The target is a response regulator from Chloroflexota.

Target sequence: MSKIMIVDDDHTTVSLLQTLLELDGYDVIVVAKGTEVVNTAEQRTPDAILMDYHLADTDGVTVLKALRAHPTIAHTPVIITSGMDVSDEVMAAGADAFLVKPFEPGELPELFRQYIGE

Starting nanobody, numbered sequentially along its chain: EVQLVESGGGVVQPGGSLRLSCAASGFSISNYNMYWYRQAAGIERELIASIYTLGGTYYVDSVKGRFTISRDNSENTMYLQMNSLRAEDTGLYYCAAREAIIIPSLSRRIGSYWGQGTLVTVSS

Structure prediction before any mutation:
């Protein structure tokens, strides 16, 4: 069962996304703090990551750079979301996709299938 | 037809240099994150270098400082300059491309392509 990590500190958003992805057959790993993402990814080996740019403890680009510097996680697909247009910064750091909020949550399962090959 | 074609592999002595090319056809690499992987005998294919759409780069520690990834969007080609080659660098080298998108469309496929590989042999 493919694993998707959601990195977001908004409980309402996480609950909705988790429900939709689990209905489509994904295992969901929830991380609220950006500083925990690399360690959790090492332990849980997600097949893709959906990460909010605005995290309480750091920003999503700082986390993305740390993921990209990691020897076994560096190529994991990472999708960054934000309500602000930070696409240049995000794409320069090596994100696979940038989603401007608000986006249609029902579109996410198909997007992840393309990255994971399901 | 979409293709990635690697070239530039060969036999080289330890301490030597090679430059690999990855020529793309059927799509523009300008919106793609580009990657070099290598596969030694009996080992899984490993990522060794990345270059992102706006020029950011990543290297694994074993090649950092010796290899340089680059892209030329006007030539639709990615390169890997390999210096100070060692025996452990021997393997098949593959290029790969994955489309970097801002607003994904569920009605089209995200581009994801692999080349066929080019052999690099480092022998004394």

All structures and binding outcomes here are computed predictions, not measurements.

Q: Does the Y52R variant outperform the starting design at binding?

A: No, it is predicted to underperform badly. Tyr52, in the binder's CDR2, rests against the target's Arg68, Ala93 and Gly94, whereas the arginine variant finds no reliable pose. Trading an aromatic ring for a positive charge beside Arg68 may be the cause.

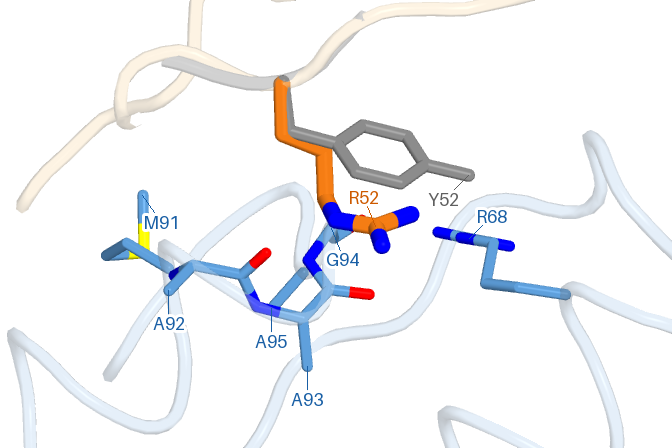
Y52R overlaid on the earlier pose, with the old side chain gray, the new one orange, and target Arg68, Ala93 and Gly94 among the blue residues. Throughout, dashed lines are the polar contacts of just the one model drawn; the text follows the consensus of the predictions, so the two can differ.

Q: True or false: E99L, L106R and R108S together would cost the binder some binding.

A: True, the predicted loss is large. In the original CDR3, Glu99 grazes target Asp96, Leu106 grazes target Glu107 and Leu111, and the Arg108 backbone hydrogen-bonds to target Gln114. The variant cannot be placed with confidence, and no single replacement can be blamed.

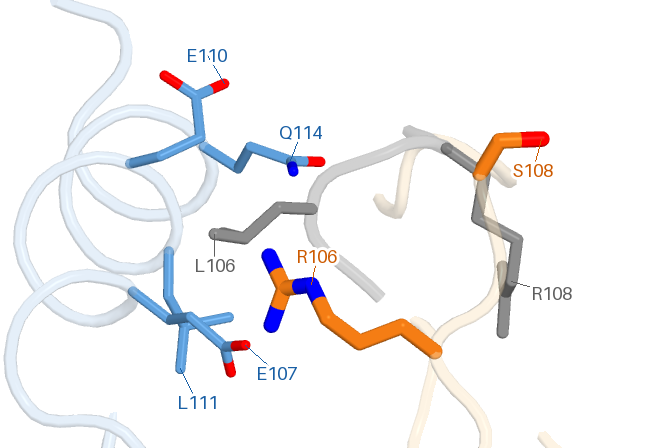
L106R and R108S overlaid on the earlier pose, near target Glu107, Leu111 and Gln114.

Q: Should R98M be avoided?

A: Yes, modelled binding drops sharply, leaving no dependable pose. Arg98 in CDR3 forms a salt bridge with target Asp96, hydrogen-bonds to the backbone of target His75, and lies against target Pro77 and Tyr115. Methionine can make neither polar bond, which probably outweighs any relief of repulsion from nearby target Arg68.

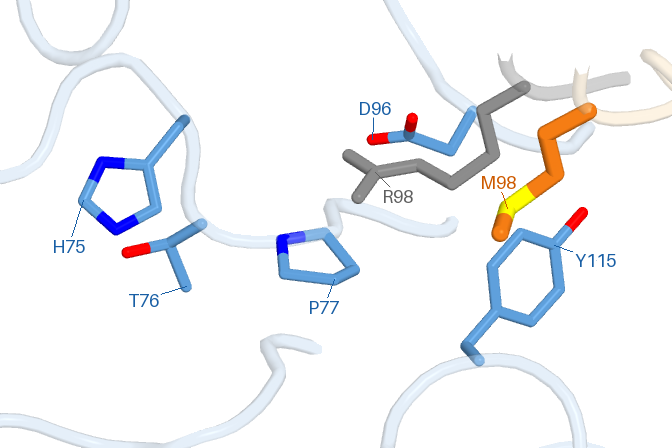
R98M beside target His75, Pro77, Asp96 and Tyr115.

Q: Is the variant combining Y52K, R98F and S105K a gain or a loss for binding, in your view?

A: Seemingly a heavy loss, with no convincing complex predicted. Ser105 in CDR3 has no steady contact to give up, but the binder sacrifices both its Tyr52 packing and its Arg98 salt bridge. Their effects cannot be separated here.

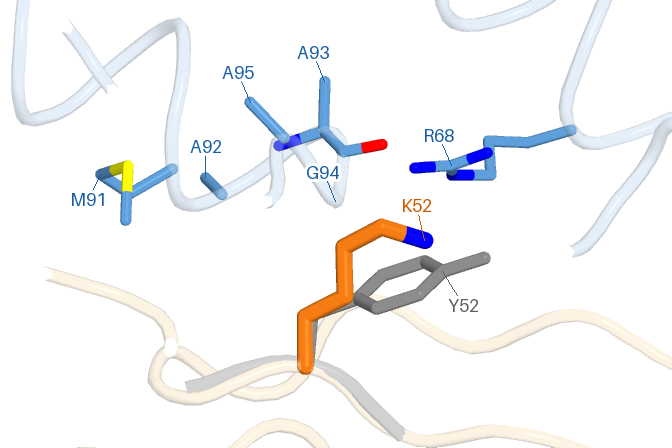
Y52K overlaid on the earlier pose, near target Arg68, Ala93 and Gly94.

Q: Does R98F alone improve binding, or is it a liability?

A: It is a serious predicted liability, enough by itself to leave the pose uncertain. Phenylalanine, like methionine, offers hydrophobic bulk but no charge for target Asp96, suggesting that this site needs polar bonds.

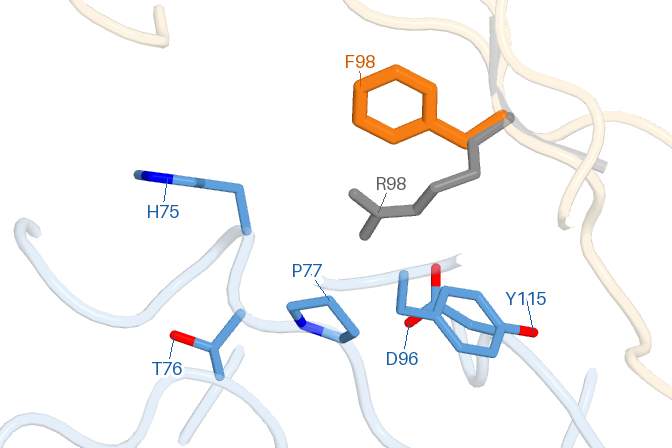
R98F overlaid on the earlier pose, near target His75, Asp96 and Tyr115.

Q: Does the L106H variant outperform the starting design?

A: Yes, it is predicted to bind better and becomes the current lead. The binder's Leu106 only brushes Glu107 and Leu111 on a target helix, and the more polar histidine makes no steady contact, so the contacts do not explain the gain.

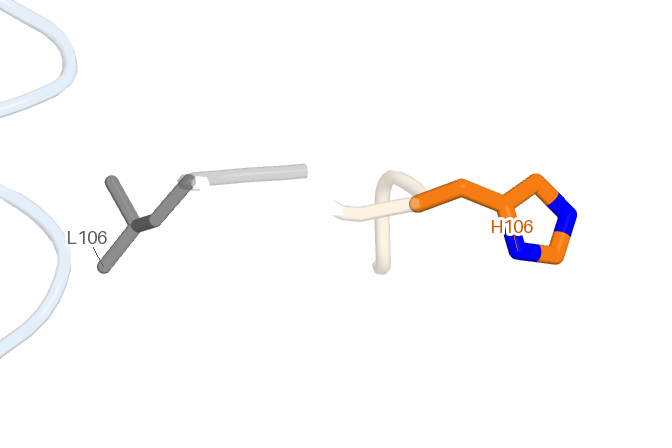
L106H, with the old binder overlaid on the new pose and no target residue close enough to draw.

Q: True or false: I101L would cost the current lead some binding.

A: True, computed binding falls. Either CDR3 residue makes backbone hydrogen bonds with target Asp96 and Phe98, but leucine loses the packing against target Ala97. The binder's Ile102 and Pro104 also lose their hold on target Phe98 and Val100, while contacts shift elsewhere. Isoleucine, branched close to the backbone, may better suit the extended shape that pairs with this target strand.

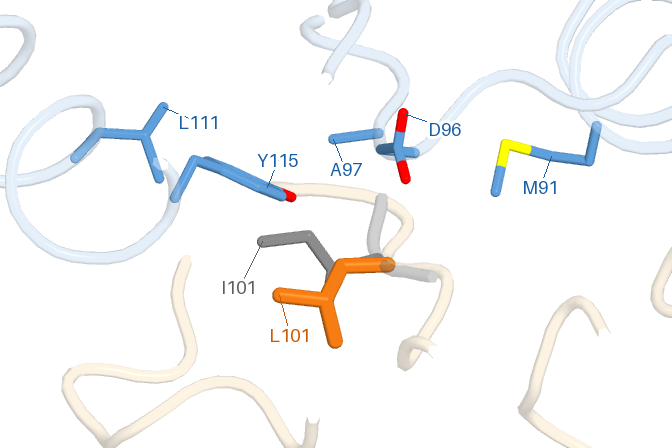
I101L beside target Asp96, Ala97 and Tyr115.

Q: Should the combination of L54F, R98M and I102E be avoided?

A: Yes, predicted binding collapses and no clear pose emerges. In the current lead, Leu54 of CDR2 touches target Ala92, Ile102 touches target Phe98, and Arg98 pairs with target Asp96. R98M, already damaging alone, could account for this, so the other two remain unjudged.

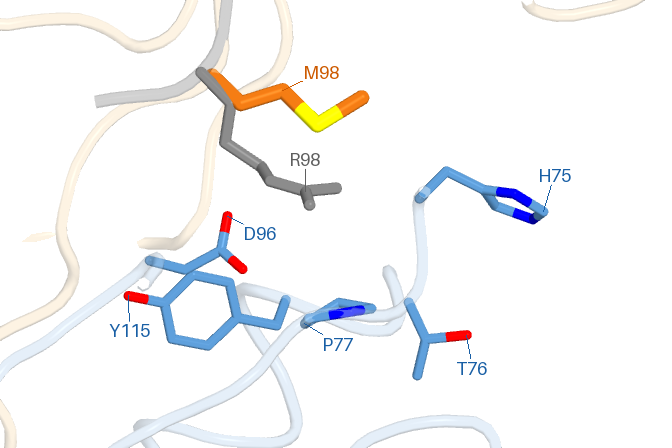
R98M overlaid on the earlier pose, near target His75, Pro77 and Asp96.

Q: Would you call P104R a gain or a loss for binding?

A: A predicted gain, and this variant becomes the current lead. Pro104 in CDR3 sits against target Val100, while arginine only skims target Val100 and Pro102. The binder's Ser107, however, now reaches target Leu111, so removing the rigid proline may let the loop settle differently.

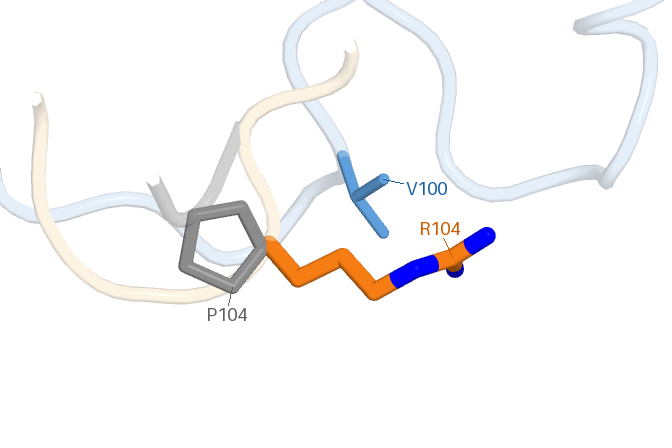
P104R beside target Val100.

Q: Does Y52R improve binding in this new lead, or is it a liability?

A: It is again a major predicted liability. Without the tyrosine ring against target Arg68, Ala93 and Gly94, the binder has no trustworthy placement, even with His106 and Arg104 in its CDR3.

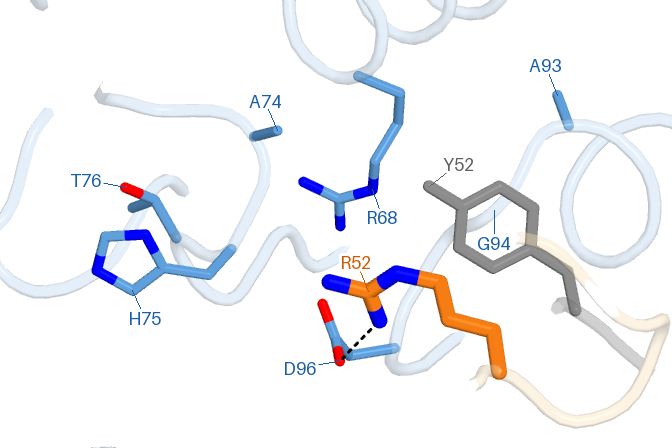
Y52R beside target Arg68, Ala74 and Gly94.

Q: Does the R104E variant outperform the current lead?

A: No, it is expected to bind less well. Glutamate lies more closely against target Val100 than arginine does, so packing does not explain the drop. Its negative charge may be unwelcome on this acidic target.

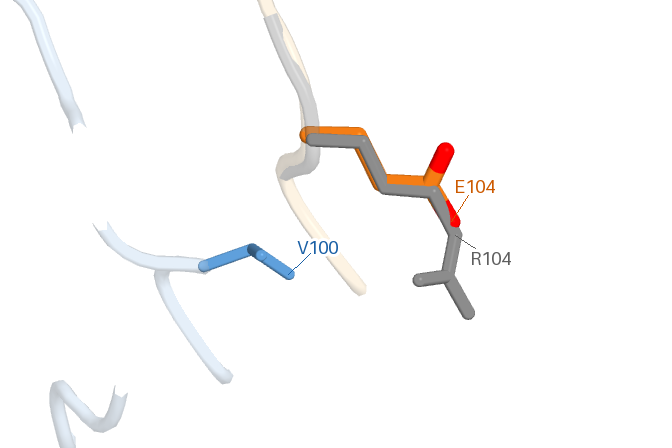
R104E beside target Val100.

Q: True or false: Y52R, L54E and H106L together would cost the binder some binding.

A: False; predicted binding rises greatly, and all three pass into the current lead. Arg52 keeps tyrosine's contacts with target Arg68 and Gly94, despite the like charge, and adds a hydrogen bond to the backbone of target Ala74. Glu54 meets target Gly94, where leucine met Ala92. While His106 only grazed target Glu107, the restored Leu106 nestles against target Leu99, Phe103, Glu107 and Leu111, a largely hydrophobic patch. The binder's Asn33 also moves its hydrogen bond from the target's Ala95 backbone to Asp96.

Y52R alone fares badly twice, and leucine at 106 earlier trails histidine, so these replacements appear to depend on their surroundings. Perhaps Glu54 offsets the charge of Arg52, but no variant isolates it.

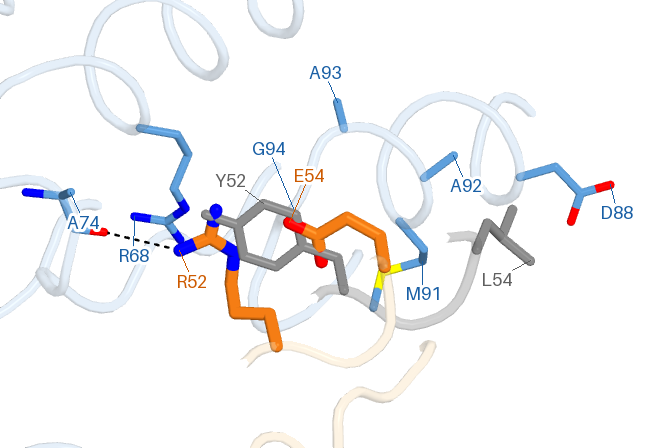
Y52R and L54E beside target Arg68, Ala74, Ala92 and Gly94.

Q: Should the pair T53V and S107P be avoided?

A: No, it boosts modelled binding, and both are carried forward. Position 53 in CDR2 has no steady target contact either way. In CDR3, Pro107 presses against target Glu107, which serine only brushed, and the Arg108 backbone gains a hydrogen bond to target Gln114. Proline may steady the loop, though either replacement could be responsible.

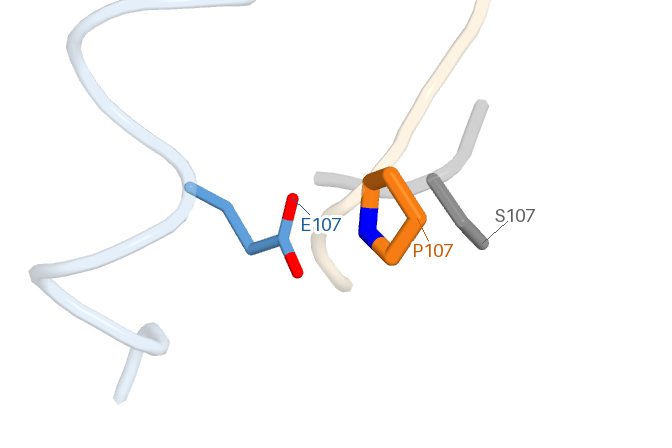
S107P beside target Glu107.

Q: In your view, is I103L a gain or a loss?

A: Seemingly neither; the prediction is a wash, and the current lead keeps Ile103. Both CDR3 residues contact target Ala97, Leu99 and Leu111 and pair their backbones with target Phe98 and Val100. This site apparently accepts either hydrophobic shape.

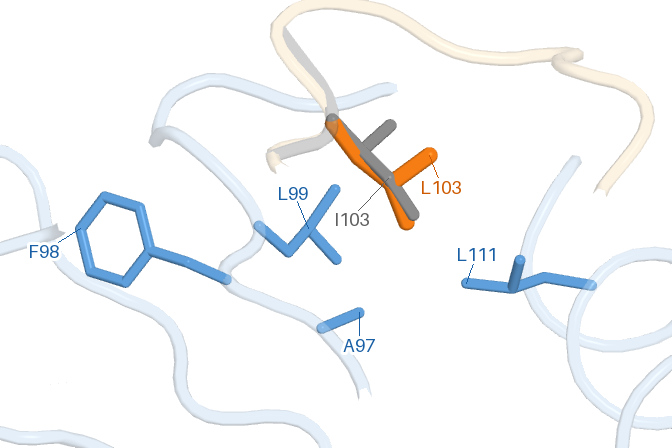
I103L beside target Ala97, Phe98, Leu99 and Leu111.

Q: Does combining E54D, Y58P and I110D improve binding, or is it a liability?

A: It is a severe predicted liability, with no credible pose. In the current lead, Glu54 touches target Ala92 and Gly94, and Tyr58 of CDR2 leans on target His75. Ile110 of CDR3 covers target Leu111, Gln114 and Tyr115. Proline could distort the binder's backbone, and aspartate at 110 would put a charge against a mostly hydrophobic surface, but the individual costs are unknown.

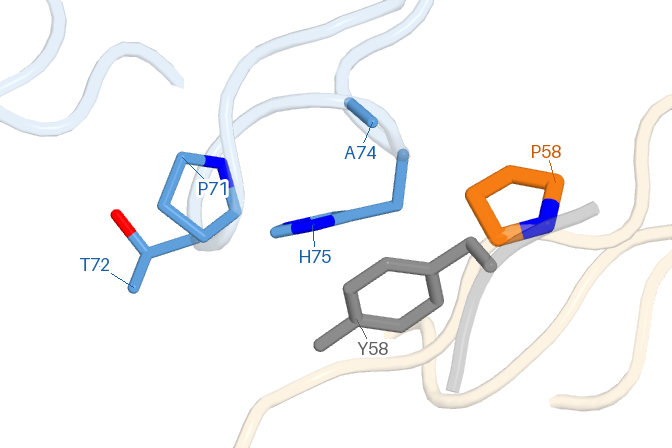
Y58P beside target Pro71, Ala74 and His75.

Q: Does the R104Y variant outperform the current lead?

A: No, they are predicted to perform alike, so the binder keeps Arg104. Tyrosine rests on target Val100, which arginine scarcely reaches, yet brings no benefit. A positive charge therefore seems unnecessary here.

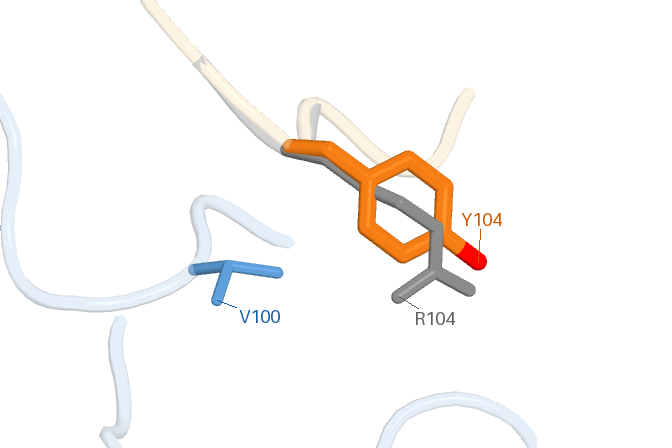
R104Y beside target Val100.

Q: True or false: N33Y would cost the binder some binding.

A: True, the computed loss is large. Asn33 in CDR1 hydrogen-bonds to target Asp96. Tyrosine instead bonds to the backbone of target Gly94 and Ala95 and lies against Ala95 and Asp96. Meanwhile, the binder's Glu54 loses contact with target Gly94, and its Ile103 with target Ala97. The larger ring may wedge the surfaces apart.

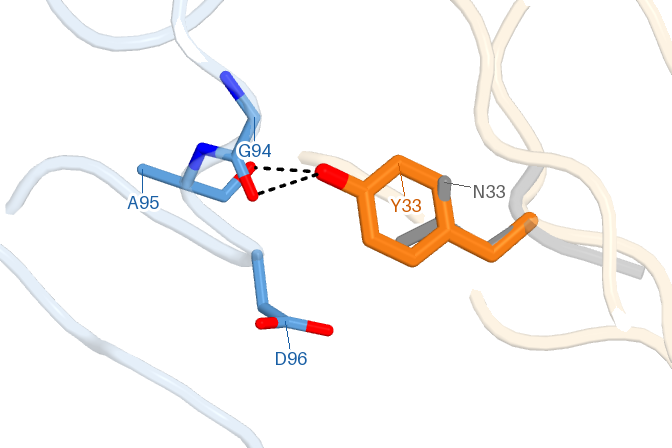
N33Y beside target Gly94, Ala95 and Asp96.

The best design overall carries Y52R, T53V, L54E, P104R and S107P. It has a confidently modelled interface and is predicted to bind far better than the starting nanobody.

Final sequence: EVQLVESGGGVVQPGGSLRLSCAASGFSISNYNMYWYRQAAGIERELIASIRVEGGTYYVDSVKGRFTISRDNSENTMYLQMNSLRAEDTGLYYCAAREAIIIRSLPRRIGSYWGQGTLVTVSS

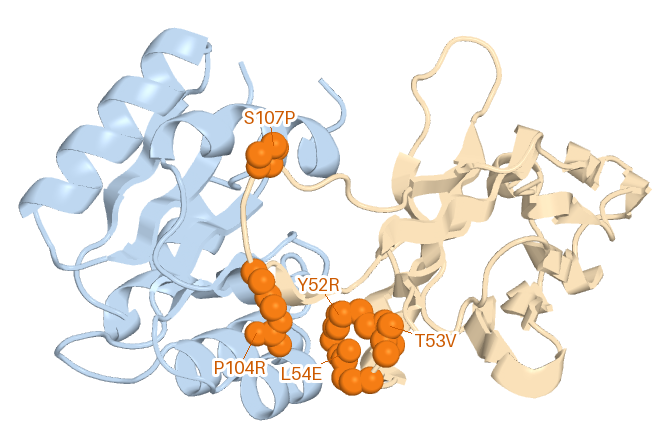
The final complex, with the target pale blue, the binder pale orange and the side chains that differ from the start as orange spheres.

For this target, the predictions favor a CDR3 that pairs its backbone with the target's Asp96 to Val100 stretch, using isoleucine at 101 and isoleucine or leucine at 103. The binder's Ile102, Leu106 and Ile110 add hydrophobic packing along that strand and the neighboring helices. Target Asp96 is best met by the binder's Arg98 and compact Asn33. Arginine or tyrosine suits binder position 104, and Pro107 is favored alongside Val53. Binder Arg52 is favored only in the company of Glu54 and Leu106.

In the binder, the predictions argue against hydrophobic residues at 98, tyrosine at 33, leucine at 101, glutamate or proline at 104, and arginine introduced alone at 52.